A nanobody against a bacterial four-helix bundle

The target is a four-helix bundle protein from a bacterium of the order Myxococcales; the sequence shown may be one domain of it. The binder is a nanobody, a single antibody domain that reaches its target mainly through three loops, CDR1, CDR2 and CDR3. Every structure and every verdict on binding here was computed, not measured in an experiment. Residues are numbered sequentially along each chain shown.

Target sequence: MKFYAEELSIQFIETLVPLMPKIKQRDKSLEDQLRRASCSIGLNCAEAAGSDPGNRRARLFTAAGSARESQHALRQAIAWRHISAGEAEAALRLVGRIVAILWRMTR
Starting nanobody: QVQLVETGGGLVQPGGSLRLSCTASGFTFSLFGMTWYRQAPGKQRELVAVIRMTGSRTNYTDSVRGRFTISRDNTKNMVYLQMNSLKPEDTAVYYCNVLAYDSWGQGTQVTVSS

The site lies on helices and draws on two stretches of the target's chain. One contributes Y4, E7, L8, I10 and E14, the other A90, R93, L94 and R97. It is a mixed surface: greasy patches lie among two acids, E7 and E14, and two bases, R93 and R97. In the starting model, the binder's CDR1 residues L31 and F32 covered A90, with F32 also reaching R93 and L94. From CDR2, V50 touched E7, M53 touched E14, and R52 formed a salt bridge with E7 while lying against I10 and E14. From CDR3, L99 met L8 and made a backbone hydrogen bond to R97, A100 touched L94, Y101 touched R93, and D102 paired with R97. Framework residue Y37 touched Y4. Each step below edited the parent, the best design so far.

Step 1. In CDR3, the edit was D102L, and the design ranked worse than the parent. The binder's D102 had formed a salt bridge with the target's R97; with leucine there, the model no longer placed the binder reliably. A likely reason is that leucine has no charge to offer an arginine. The parent was kept.

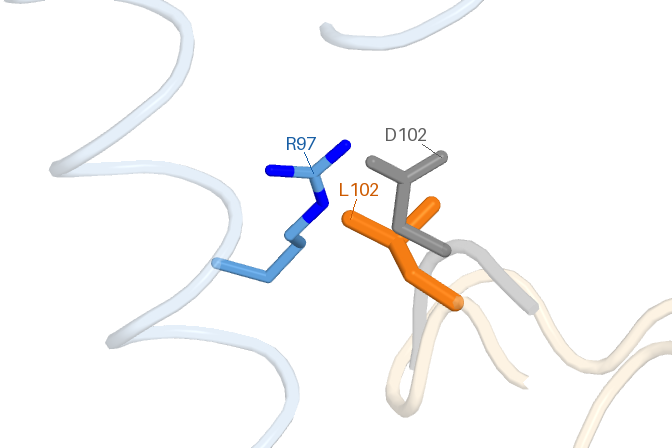
Close-up of D102L near the target's R97, with the old side chain gray, the new one orange and the target's residues blue. In every panel, a dashed line is a polar contact in that particular model; the text follows the consensus of the predictions, so the two can differ.

Step 2. Two positions earlier in CDR3, the edit was A100P. The result ranked far worse. The parent's A100 had rested on the target's L94, a contact that could not be traced in the variant because its predicted placement was unreliable. Proline's rigid ring may not have suited the loop's shape. The parent stayed as it was.

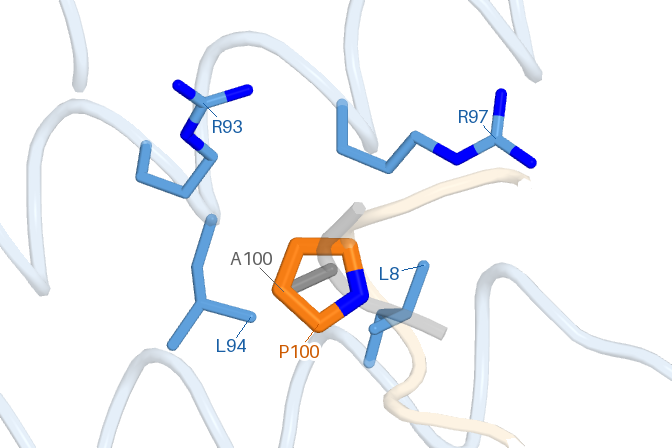
Close-up of A100P laid onto the earlier design's pose, with the target's L8, R93, L94 and R97.

Step 3. This step paired T54D in CDR2 with L99F in CDR3, and the pair ranked far worse. T54 had held no steady contact, whereas L99 had touched the target's L8 and bonded through its backbone to R97. No dependable placement remained for either new residue. An added acid on a site that already carries E7 and E14 may have hurt, but the two edits cannot be separated here. The parent was retained.

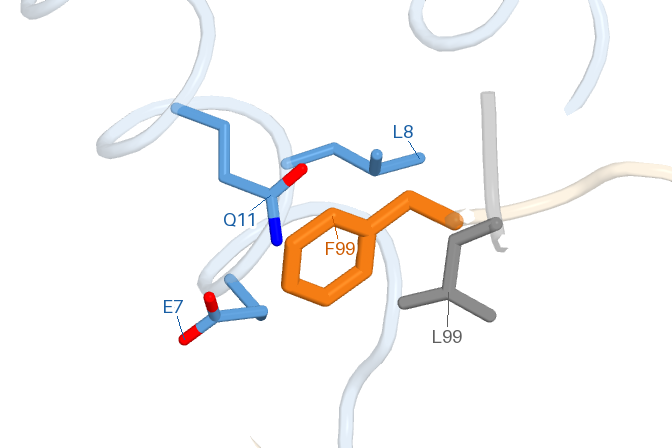
Close-up of L99F laid onto the earlier design's pose, with the target's E7, L8 and Q11.

Step 4. In CDR2, the edit was M53I, which ranked better and became the new parent. Both methionine and isoleucine lay against the target's E14, so the contact at the edited position did not change in kind. Elsewhere, the binder's A100 gained a contact with R93. These contacts only thinly explain the predicted gain.

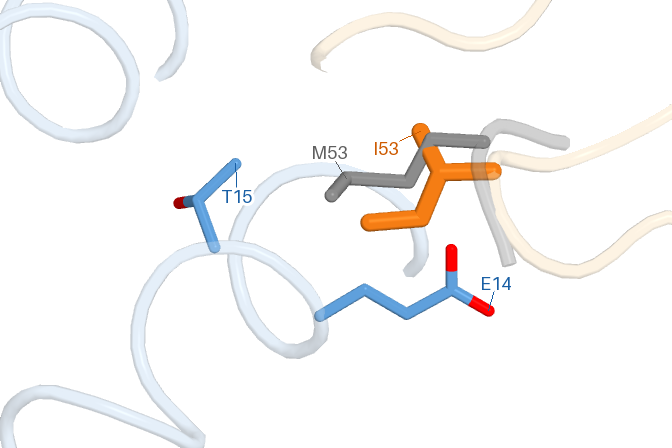
Close-up of M53I with the target's E14 and T15.

Step 5. Two CDR2 edits came together: I53M, which restored the original methionine, and R57V. The design ranked far better and became the parent. Residue 53 still touched the target's E14, while R57 gave up a salt bridge with that same E14 and V57 found no steady partner. The backbone of the binder's G33 gained a hydrogen bond to Q11. Losing a salt bridge would not by itself suggest a gain, so the contacts leave much of this unexplained, and neither edit can claim the credit.

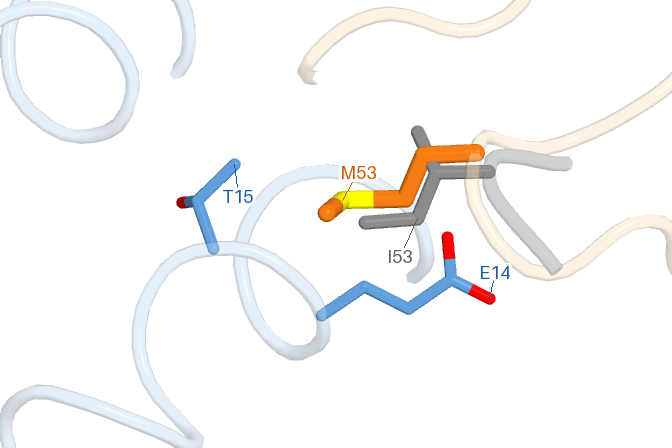
Close-up of I53M with the target's E14 and T15.

Step 6. L31M in CDR1 was joined by V50L in CDR2, and the combination ranked better, giving a new parent. M31 kept the contact with the target's A90 and added one with T15; L50 kept valine's contact with E7. The binder's L99 lost its touch on L8. Longer greasy side chains may cover this surface more fully, though the two contributions were not isolated.

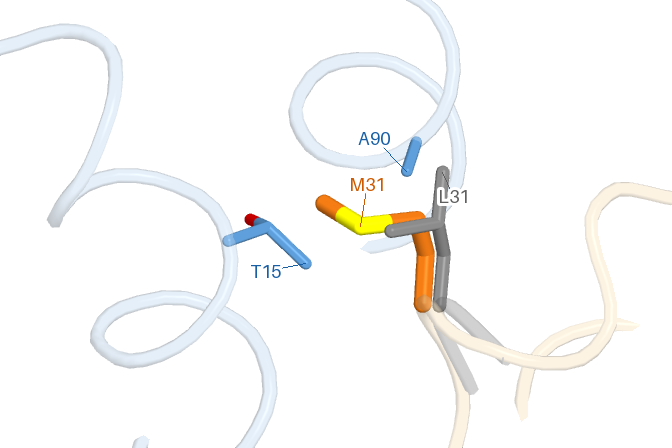
Close-up of L31M with the target's T15 and A90.

Step 7. The edit was T54A in CDR2, and it ranked worse. In this parent, T54 lay against the target's E14, and alanine lost that contact. The binder's L99 regained L8, which evidently did not make up the difference in the prediction. Alanine is smaller and lacks threonine's hydroxyl, a plausible reason for the loss. The parent was unchanged.

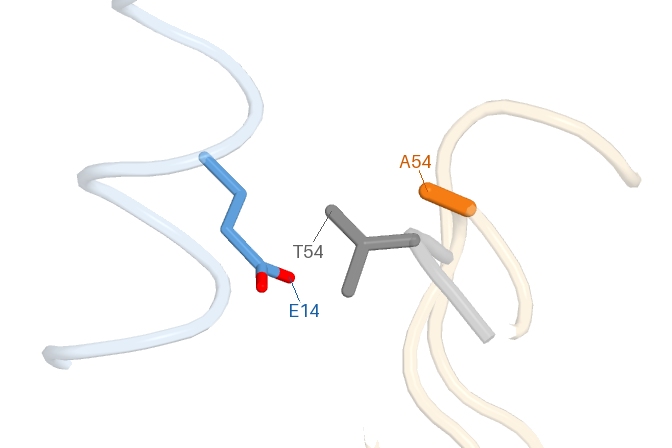
Close-up of T54A with the target's E14.

Step 8. Two lysines entered CDR2 through R52K and N59K, and the design ranked far worse. R52 had paired with the target's E7 and lain against I10 and E14; N59 had no steady contact. The variant had no trustworthy placement. Lysine keeps the positive charge but not arginine's broad, flat end group, which may matter at 52, although N59K could also have contributed. The parent was kept.

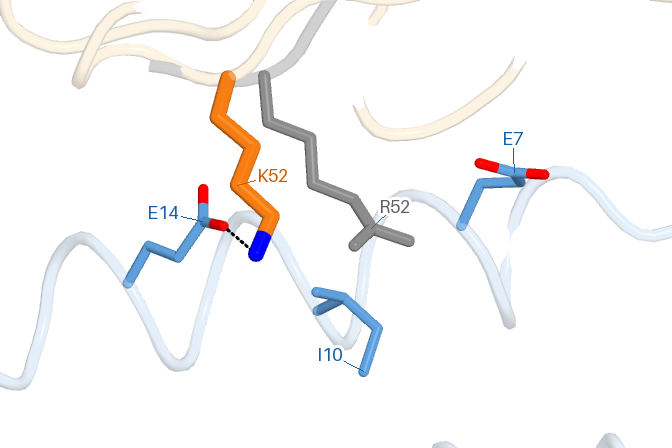
Close-up of R52K with the target's E7, I10 and E14.

Step 9. M53N in CDR2 was combined with D102W in CDR3, and the result ranked far worse. N53 made only a faint contact with the target's E14, where M53 had rested firmly. W102 still touched R97 but lost the salt bridge. The whole binder shifted in the model, and R52 lost its contact with E14. Removing the acid opposite R97 is a likely part of the cause, but the pair cannot be split. The parent stood.

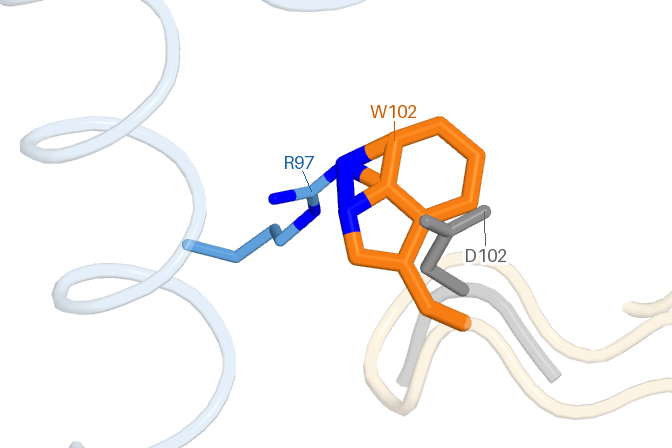
Close-up of D102W with the target's R97.

Step 10. F32I in CDR1 and L99R in CDR3 were made together, and the design ranked far worse. F32 had covered the target's A90, R93 and L94, while L99 had touched Y4 and bonded through its backbone to R97. Neither new residue had a dependable position. A charged arginine in place of a greasy leucine is a plausible culprit, though F32I may share the blame. The parent remained.

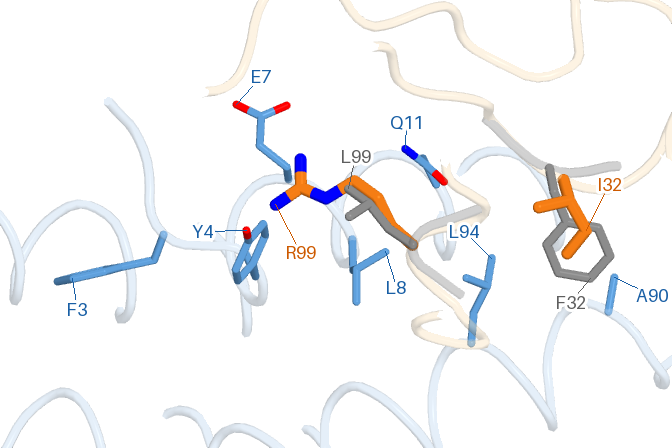
Close-up of L99R and F32I with the target's F3, Y4, E7, L8, Q11, A90 and L94.

Step 11. In CDR1, the edit was G33D, and it ranked far worse. The parent's G33 had made a backbone hydrogen bond to the target's Q11; the variant's placement was too uncertain to show any replacement. Aspartate brings both bulk and negative charge to a spot where glycine had neither, which may explain the fall. The parent was not replaced.

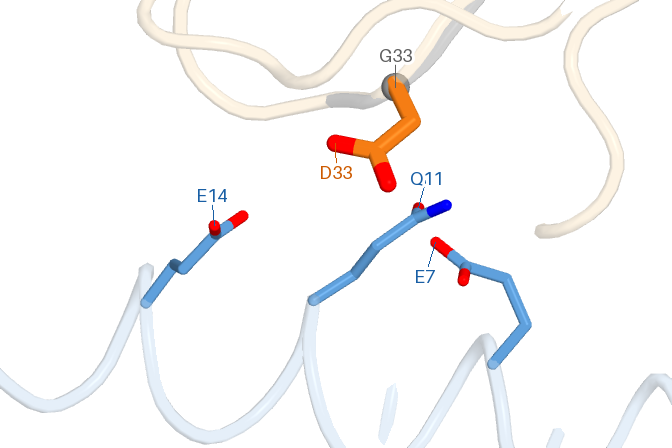
Close-up of G33D laid onto the earlier design's pose, with the target's E7, Q11 and E14.

Step 12. R52K in CDR2 was paired with L99T in CDR3, and the design ranked far worse. The parent's R52 had its salt bridge with the target's E7 and its contacts with I10 and E14; L99 had its contact with Y4 and its backbone bond to R97. The model gave no reliable position for either replacement. Threonine is smaller and more polar than leucine, so both sites may have suffered. The parent was kept.

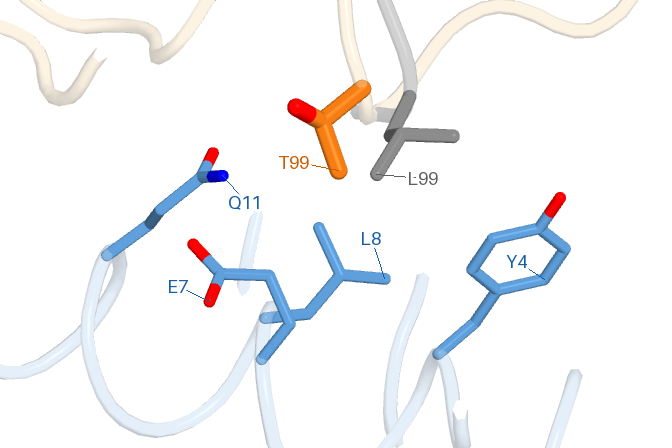
Close-up of L99T laid onto the earlier design's pose, with the target's Y4, E7, L8 and Q11.

Step 13. The edit was T58R in CDR2, and the design ranked better, becoming the parent. T58 had only grazed the target's E7, whereas R58 formed a salt bridge with it. Opposite charges offer a simple explanation for the predicted gain.

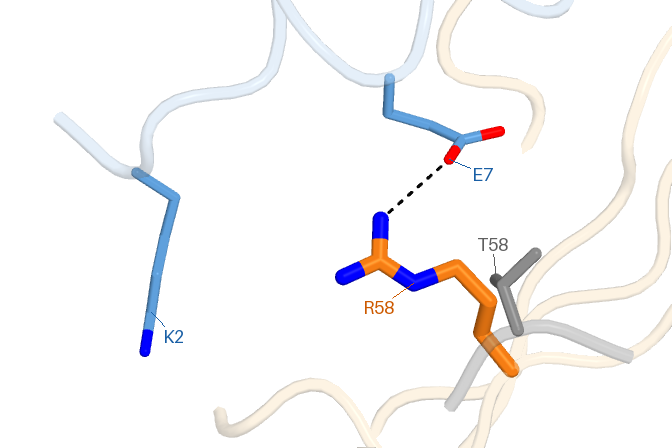
Close-up of T58R with the target's K2 and E7.

Step 14. In CDR1, the edit was F32M, and it ranked about level with the parent, which was kept. Phenylalanine and methionine touched the same target residues, A90, R93 and L94. Both are large and greasy, so an aromatic ring does not seem essential here.

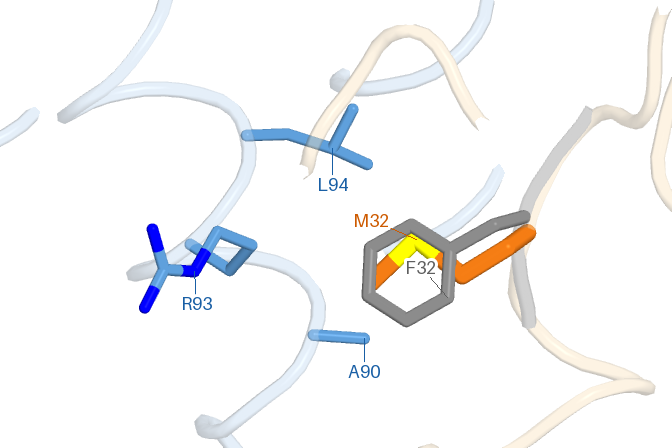
Close-up of F32M with the target's A90, R93 and L94.

Step 15. The edit was S56N in CDR2, and the design ranked worse. S56 had made only a marginal contact with the target's E14, and N56 made no steady one. Both side chains are polar, and so small a change in contact explains the drop only weakly. The parent stayed in place.

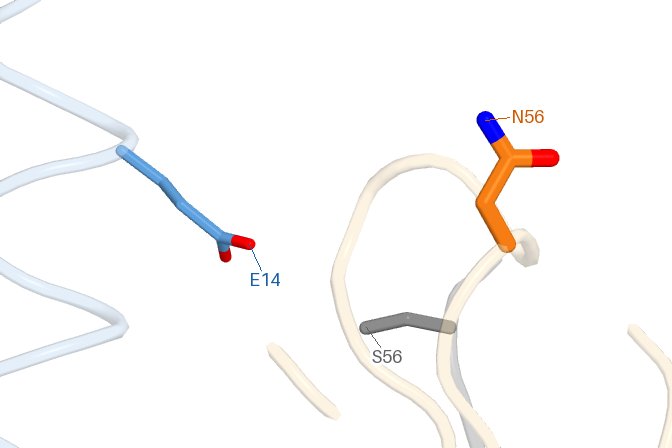
Close-up of S56N with the target's E14.

Step 16. L50Y, also in CDR2, ranked far worse. The parent's L50 had rested on the target's E7, but with tyrosine the binder's placement became unreliable. Tyrosine is bulkier and more polar than leucine, and may not fit in this position. The parent was retained.

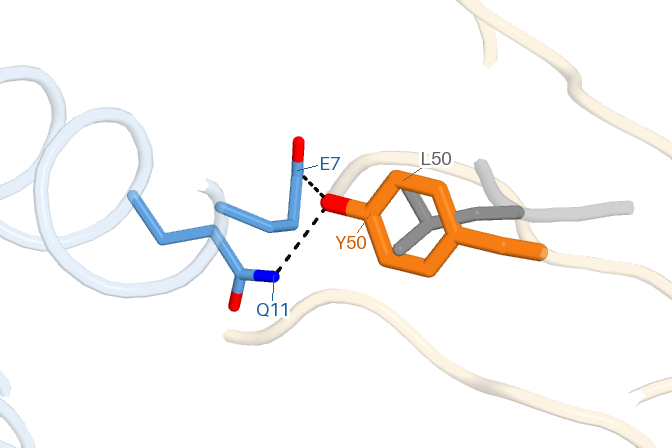
Close-up of L50Y with the target's E7 and Q11.

Step 17. L99F in CDR3 was tried alone, and it ranked worse. F99 kept the touch on the target's Y4 and the backbone bond to R97, and added contacts with E7 and L8. The contacts therefore do not explain the drop; phenylalanine's extra bulk may carry a cost they do not show. The parent was kept.

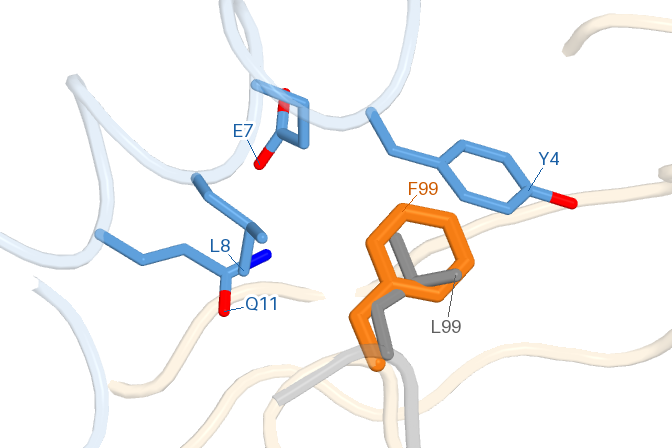
Close-up of L99F with the target's Y4, E7, L8 and Q11.

The overall best was the design from step 13, which ranked far better than the start. It carries L31M, V50L, R57V and T58R.

Final nanobody: QVQLVETGGGLVQPGGSLRLSCTASGFTFSMFGMTWYRQAPGKQRELVALIRMTGSVRNYTDSVRGRFTISRDNTKNMVYLQMNSLKPEDTAVYYCNVLAYDSWGQGTQVTVSS

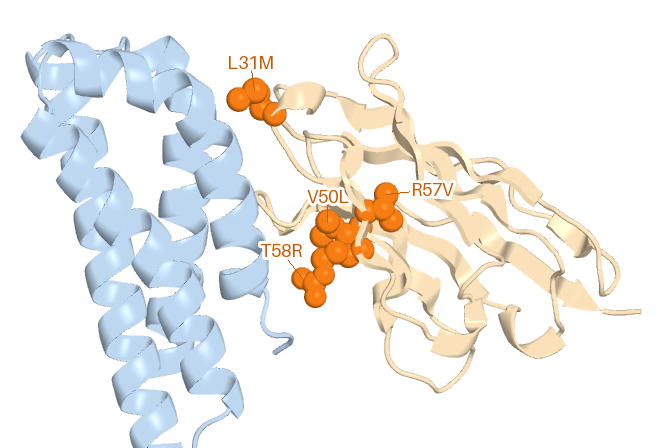
The whole final complex, with the target pale blue, the binder pale orange and the side chains that differ from the start shown as orange spheres.

What this target wants, as far as the predictions favor anything, is a binder whose charges answer its own. Facing E7, they favor arginine at 58, and at 52 arginine over lysine, though lysine there was tried only alongside other edits. Facing R97, they favor aspartate at 102: leucine ranked worse alone, and tryptophan did so in a pair. Positive charge is not a cure-all, since the design that lost R57 ranked far better, albeit with another edit.

Between the charges, the site favors greasy side chains of the right size. Position 32 accepts phenylalanine or methionine. Leucine suits 50, where tyrosine ranked far worse, and 99, where phenylalanine alone ranked worse; arginine and threonine at 99 were tried only in pairs, both of which ranked far worse. Methionine at 31 arrived with V50L, so its own value is unproven. At 53, methionine and isoleucine each appeared in improved designs, and the better choice may depend on residue 57.

The smaller positions matter too. The predictions favor threonine at 54 over alanine, serine at 56 over asparagine, glycine at 33 over aspartate, and alanine at 100 over proline. The main things to avoid are removing the acid that faces R97, adding an acid at 33, putting proline at 100, and assuming that a larger side chain with more contacts will improve the predicted binding.